Q: Which surface of the target does the binder cover?

A: On the molybdopterin synthase sulfur carrier subunit from Alphaproteobacteria, it covers several strands, a short helix and nearby loops. All structures here are modelled, so every effect on binding is a prediction.

Q: The target sequence is: MKIFYFSWVREKVGISNEDFSLPQHVTNIEQLAKFLQSKGGGYSDAFADLSVIKAAVNREHVKLDCAISENDEVAFFPPVTGG

The starting antibody Fv is: VH: EVQLVESGPSLVKPSQTLSLTCSVTGDSITGDYWNWIRKFPGNKLEFMGYIDYSGYLVYKPSLKSRISITRDTSKNQYFLQLNSVTAEDTATYYCAREIFDLQRMSERMAYWGQGTSVTVSS VL: DIQMTQTTSSLSASLGDGITISCRASQDVRNDVNWYQQKPDGTVKLLIYYTNYLHSGVPSRFSGSGSGTDYSLTISNLEQEDIATYFCQQINYVPETFGGGTKLEIK

This is the structural model for those sequences.
């Protein structure tokens, strides 16, 4: 799985993208965000409040209950205006 | 079309505050990322900081104690303040719009101002 | 901070030539590298983003490549308007950082 971070999420995490091996117990965006938060440091800061985090799977905006798999591209970013 | 124009003093004395304005036309500053970048003598570019579309501020860590970026969305302008300047702050200062593009999974500085030259000298 | 090194500070070439400008990162920047052109009049334009994607309106004679720590910009069929200084930028690591620039001259 490849994970991308944008805006202040990138700033807090400290990187723009990473390759990630999806744990078997992590099956949706919310669980992924909580797993990333548990890594501590910048991840804990970035994912402290999921109500201000938006996600995309394979470049399409999704809700936190969206299922994910090992071959997905995932992005995390703050709410965006049109543009 | 989007245009960015830097304005402010061309000469600032050491220990004073450098204040610059970026005036934006052609689109709203409530989208994307609004950067300040400077180019030193010798052509070295330095990222200074930005204000993003949510109003979140990002500063280069080495500048964090001296820098402030603000915006006025009603005037479609954003601002740089750099405190306690020295001769080492002599540079050409640029404002730039960085695009967030989810479809391409990328962030990039697609629009730049012409730059404004600032000299810090007694 | 990530150091971006453009070891060639200046290049001379003839019209119609092809050239390659190199940029090396101090560590893997995961392809998140952009390229910019600054004309002699000071105008800055984005050329390439995320290693090899061409920005809208940029001529196809510009291309980018690389991975890991090594990235490059290639300009084919040089034209007079290509006289400029070229900068790489990494944005994978915070803070984002630029290369020292490569000045292209036409002889």

How are residues numbered?

A: Sequentially along each chain, without an antibody numbering scheme. HC and LC mark the binder's heavy and light chains; unmarked residues are the target's.

Q: Would glutamate in place of HC Phe100 compromise the binder's hold?

A: Yes, it likely would. In CDR-H3, the ring packs against Phe6, Phe77 and Val80, while glutamate reaches only Phe6. This greasy patch probably compensates a charge poorly for lost water. The start remains the working design.

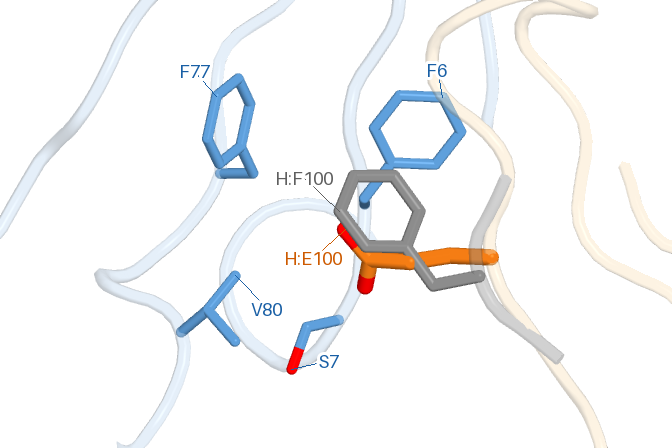
Glutamate in place of HC Phe100 near Phe6, Phe77 and Val80, with the old side chain gray, the new orange and target residues blue. The close-ups each come from a single predicted structure, whose polar contacts are dashed; the text follows the consensus of the predictions, so the two can differ.

Q: What is predicted for aspartate in place of HC Tyr53?

A: Complex formation is about unaffected. This CDR-H2 tyrosine lies against Pro78, Pro79 and Val80 and hydrogen-bonds to the Pro78 backbone. Aspartate bonds to Thr81 instead, perhaps offsetting those contacts and two neighbouring bonds lost at Ser7. It is not kept.

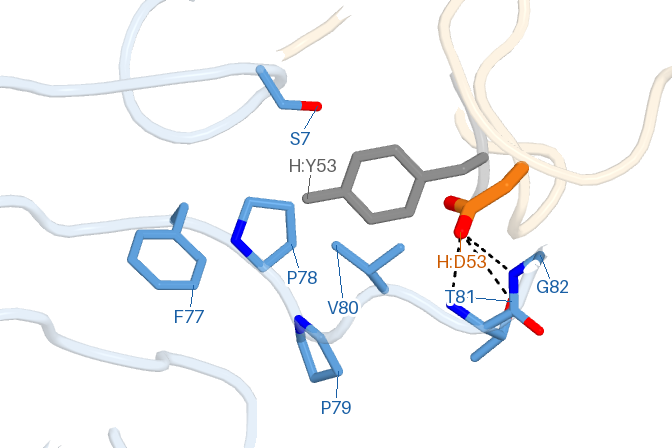
Aspartate in place of HC Tyr53, beside Pro78 to Thr81.

Q: With tyrosine in place of LC Arg30, how well does it bind?

A: Probably less well. The CDR-L1 arginine rests on Asn17 and forms a salt bridge with Asp19; the neutral, stiffer tyrosine only grazes Asn17. Arginine stays.

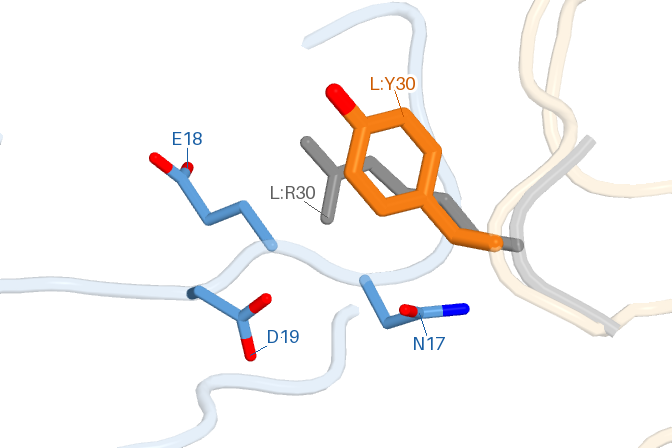
Tyrosine in place of LC Arg30, near Asn17 and Asp19.

Q: True or false: serine in place of HC Gln103 favors binding.

A: False; predicted binding is about the same. Serine loses the side-chain hydrogen bond to Arg59 but retains the backbone one, so the longer side chain seems dispensable. The working design stands.

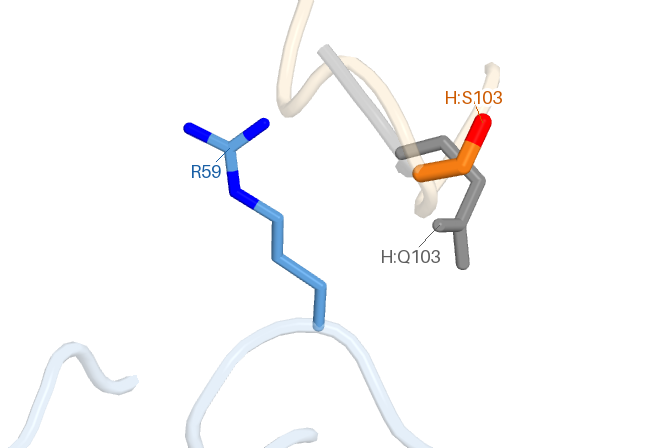
Serine in place of HC Gln103, beside Arg59.

Q: Where does a variant with arginine in place of HC Val58, glutamine in place of HC Met105 and aspartate in place of HC Ser106 stand?

A: Far behind the working design in predicted binding, and it is dropped. Previously, valine meets Glu11, serine brushes Phe6, and methionine nestles among Phe4, Phe6, Arg59 and Ala75. The variant cannot be placed reliably, so its contacts are unknown. Polar groups may suit the aromatic patch badly, but no single mutation can be blamed.

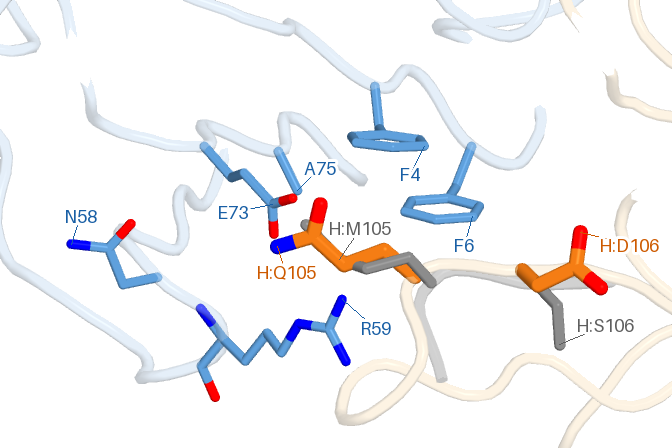
Glutamine in place of HC Met105 and aspartate in place of HC Ser106, near Phe4, Phe6 and Arg59.

Q: A colleague expects poorer binding with serine in place of HC Glu107 and histidine in place of LC Asn92. Is that so?

A: No, stronger binding is predicted, and this becomes the working design. Serine gives up glutamate's salt bridge with Arg10, its bond to Ser7 and most contact with Phe6. In CDR-L3, histidine preserves the Ser16 hydrogen bonds, loses one to Asn17 and adds packing on Ile15. That packing, or removing a charge beside Phe6, may help.

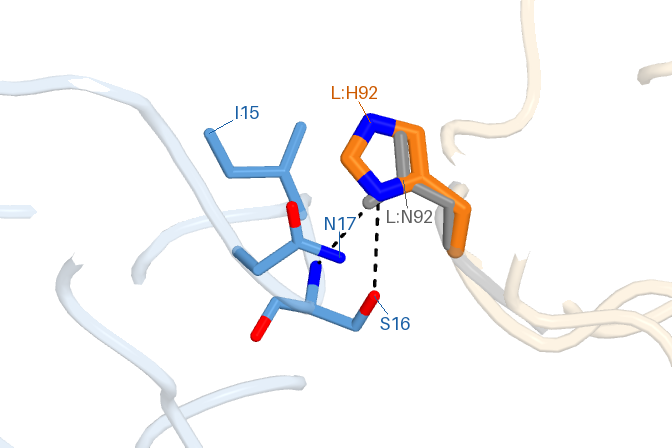
Histidine in place of LC Asn92, along Ile15, Ser16 and Asn17.

Q: Would threonine in place of HC Tyr33 loosen the hold?

A: Unlikely; it would probably tighten, so threonine is kept. The CDR-H1 ring presses on Ser7, which threonine hardly reaches. HC Glu98 gains a salt bridge with Arg10, while LC Ile91 loses its backbone bond there. The smaller residue may let the loops settle into that charge pairing.

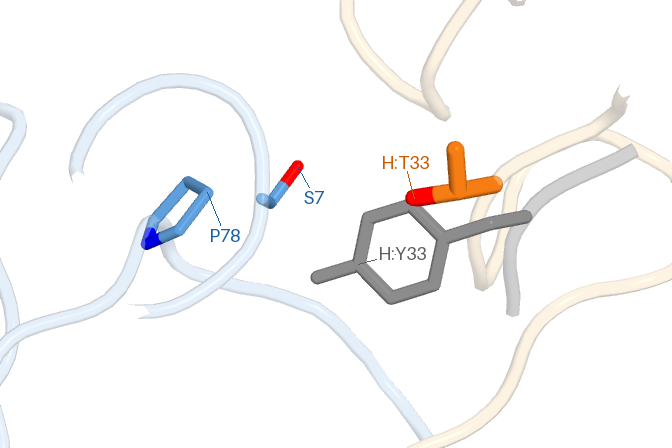
Threonine in place of HC Tyr33, near Ser7 and Pro78.

Q: What is predicted for valine in place of HC Asp52 with tryptophan in place of HC Tyr53?

A: Complex formation is essentially unchanged, and neither is adopted. Both residues at HC 52 merely skim Ser7, Trp8 and Pro78. Tryptophan loses Pro78 but otherwise copies tyrosine, bonding to the Pro79 backbone and covering Pro79 and Val80.

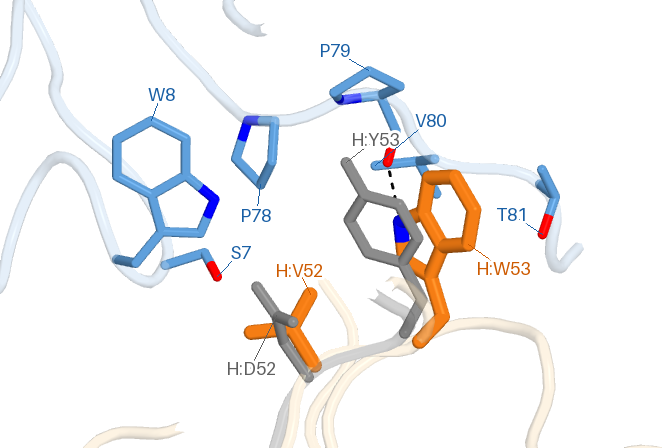
Valine in place of HC Asp52 and tryptophan in place of HC Tyr53, near Trp8, Pro79 and Val80.

Q: How well does it bind with leucine in place of HC Phe100, isoleucine in place of HC Met105 and arginine in place of HC Ser107?

A: Probably far less well, so all three are discarded. Leucine loses Phe6 and Phe77, and isoleucine loses Ala75. Arginine, unlike the small serine, brings positive charge against Arg10, whose bridge to HC Glu98 disappears. Poorer packing and repulsion could both contribute.

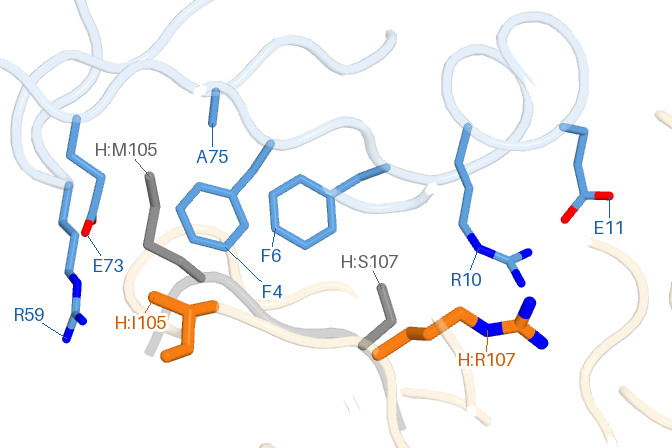
Isoleucine in place of HC Met105 and arginine in place of HC Ser107, near Phe4, Arg10 and Arg59.

Q: True or false: proline in place of HC Tyr53 with methionine in place of LC Arg30 favors binding.

A: False; predicted binding stays level, and neither is kept. Proline retains only Val80, and methionine only a backbone bond to Asn17. The Asp19 salt bridge goes, but so does an unfavorable approach to Lys2. The bridge therefore seems inessential here, and may not alone explain tyrosine's earlier cost at LC 30.

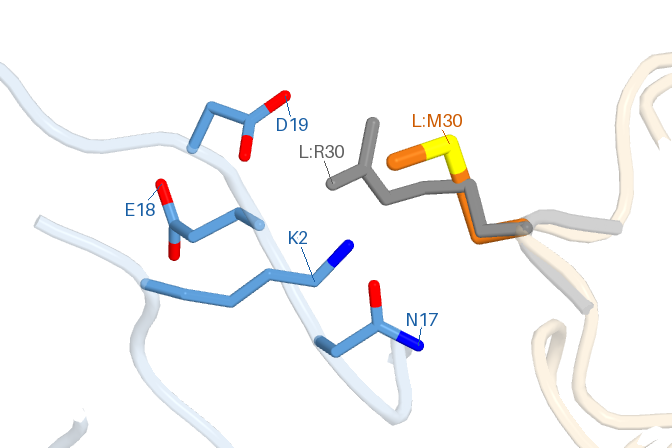
Methionine in place of LC Arg30, near Lys2, Asn17 and Asp19.

Q: Where does methionine in place of HC Tyr50, with arginine in place of HC Ser107, leave the binder?

A: Far behind, by prediction, so the working design stands. Tyrosine's hydrogen bonds to the Ser7 and Trp8 backbone give way to methionine resting on Glu11. Arginine again crowds Arg10, and the HC Glu98 bridge again vanishes. The repetition suggests repulsion, though arginine is never tested alone.

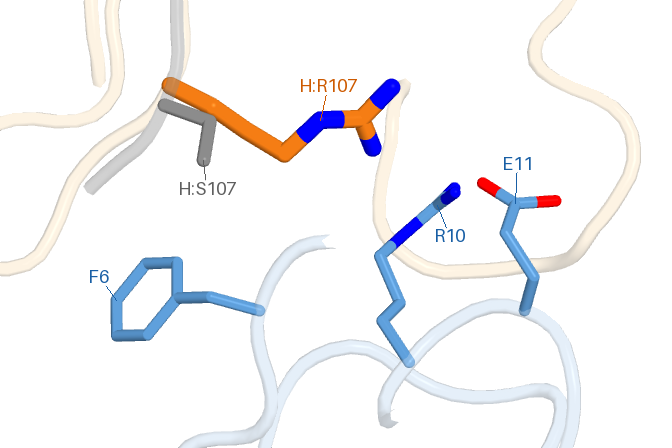
Arginine in place of HC Ser107, near Phe6, Arg10 and Glu11.

Q: Is my colleague right that tryptophan in place of HC Tyr53, with lysine in place of HC Arg97, binds more poorly?

A: No, predicted binding is comparable; neither is carried forward. Tryptophan keeps Pro78 and Pro79 while losing Val80, apparently an even trade of rings. Neither residue at HC 97 steadily contacts the target.

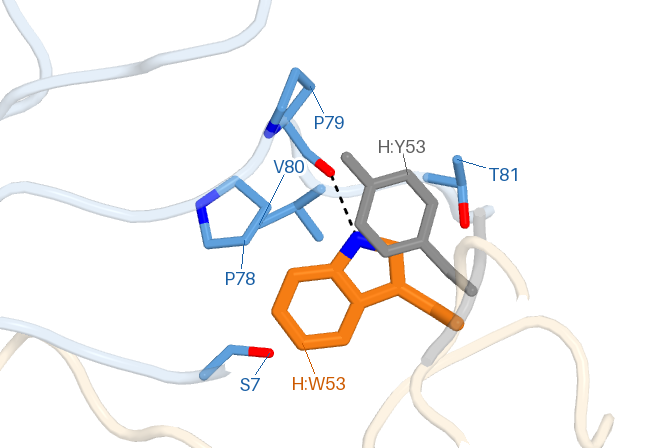
Tryptophan in place of HC Tyr53, beside Pro78, Pro79 and Val80.

Q: Would aspartate in place of HC Tyr53, alanine in place of HC Val58 and phenylalanine in place of HC Ser106 compromise the hold?

A: Unlikely; a firmer hold is predicted, and all three join the working design. Phenylalanine packs against Phe4, where serine only brushed Phe6. Alanine still meets Glu11, and HC Tyr50 and HC Tyr56 now do too. Aspartate surrenders tyrosine's grip on the proline loop. Since it was neutral alone earlier, the aromatic pairing or closer fit around Glu11 may explain the gain.

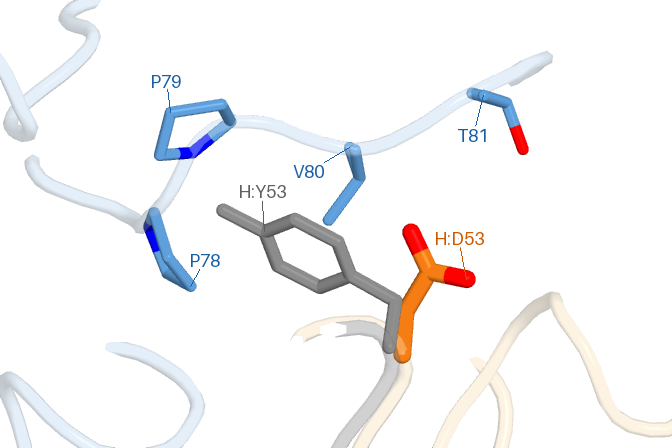
Aspartate in place of HC Tyr53, near Pro79, Val80 and Thr81.

Q: What is predicted for glutamate in place of HC Phe100 with threonine in place of LC Val94?

A: Complex formation is disfavored, and both are dropped. Glutamate gains a bond to Ser7 but loses Phe77, echoing round one. Threonine keeps valine's contacts with Arg10 and Glu11 but loses Gly14, including a backbone hydrogen bond. Its own share is unclear.

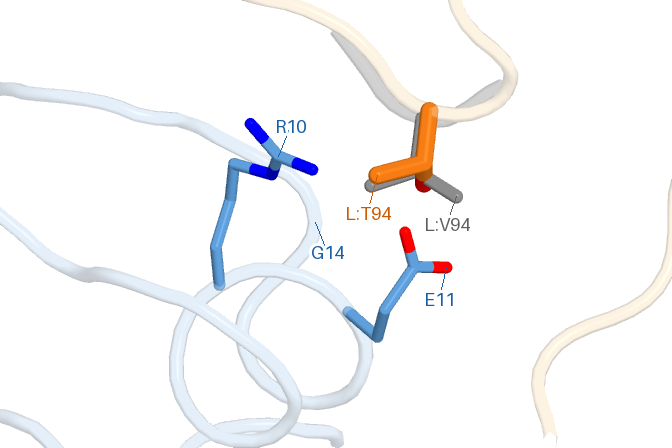
Threonine in place of LC Val94, near Arg10, Glu11 and Gly14.

Q: With lysine in place of HC Ser54 and leucine in place of HC Met105, how well does it bind?

A: Probably less well; neither is kept. Serine skims Trp8 and lysine skims Pro79. Leucine retains Phe6, Arg59 and Ala75 but misses Phe4 and Glu73, perhaps lacking methionine's flexible reach.

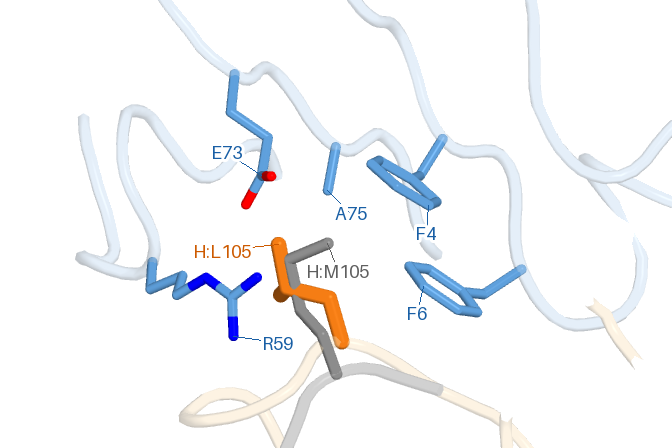
Leucine in place of HC Met105, near Phe4, Phe6, Arg59, Glu73 and Ala75.

Q: Which design is best overall?

A: The one from round thirteen, predicted to bind far better than the start. It carries HC Thr33, Asp53, Ala58, Phe106 and Ser107, plus LC His92: VH: EVQLVESGPSLVKPSQTLSLTCSVTGDSITGDTWNWIRKFPGNKLEFMGYIDDSGYLAYKPSLKSRISITRDTSKNQYFLQLNSVTAEDTATYYCAREIFDLQRMFSRMAYWGQGTSVTVSS VL: DIQMTQTTSSLSASLGDGITISCRASQDVRNDVNWYQQKPDGTVKLLIYYTNYLHSGVPSRFSGSGSGTDYSLTISNLEQEDIATYFCQQIHYVPETFGGGTKLEIK

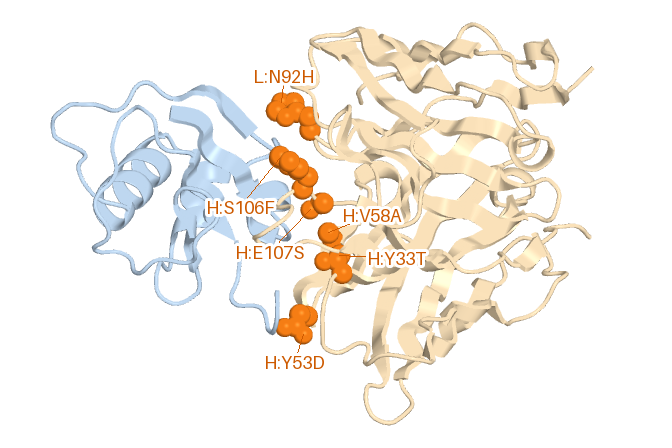
The final complex, with the target pale blue, the binder pale orange and changed side chains as orange spheres.

Q: What does this target want from a binder?

A: The predictions favor hydrophobic cover over Phe4, Phe6 and Phe77, from phenylalanine at HC 100 and 106 and flexible methionine at HC 105. Around Arg10 and Glu11, they favor acidic LC Glu96, tyrosines at HC 50 and 56, and small residues at HC 33 and 107. LC His92 and LC Val94 supply packing and backbone hydrogen bonds along Gly14 to Ser16. HC 53 tolerates varied side chains, and HC 103 accepts serine. The predictions argue against glutamate at HC 100, tyrosine at LC 30 and, from combined mutations only, arginine at HC 107 or replacing HC Met105.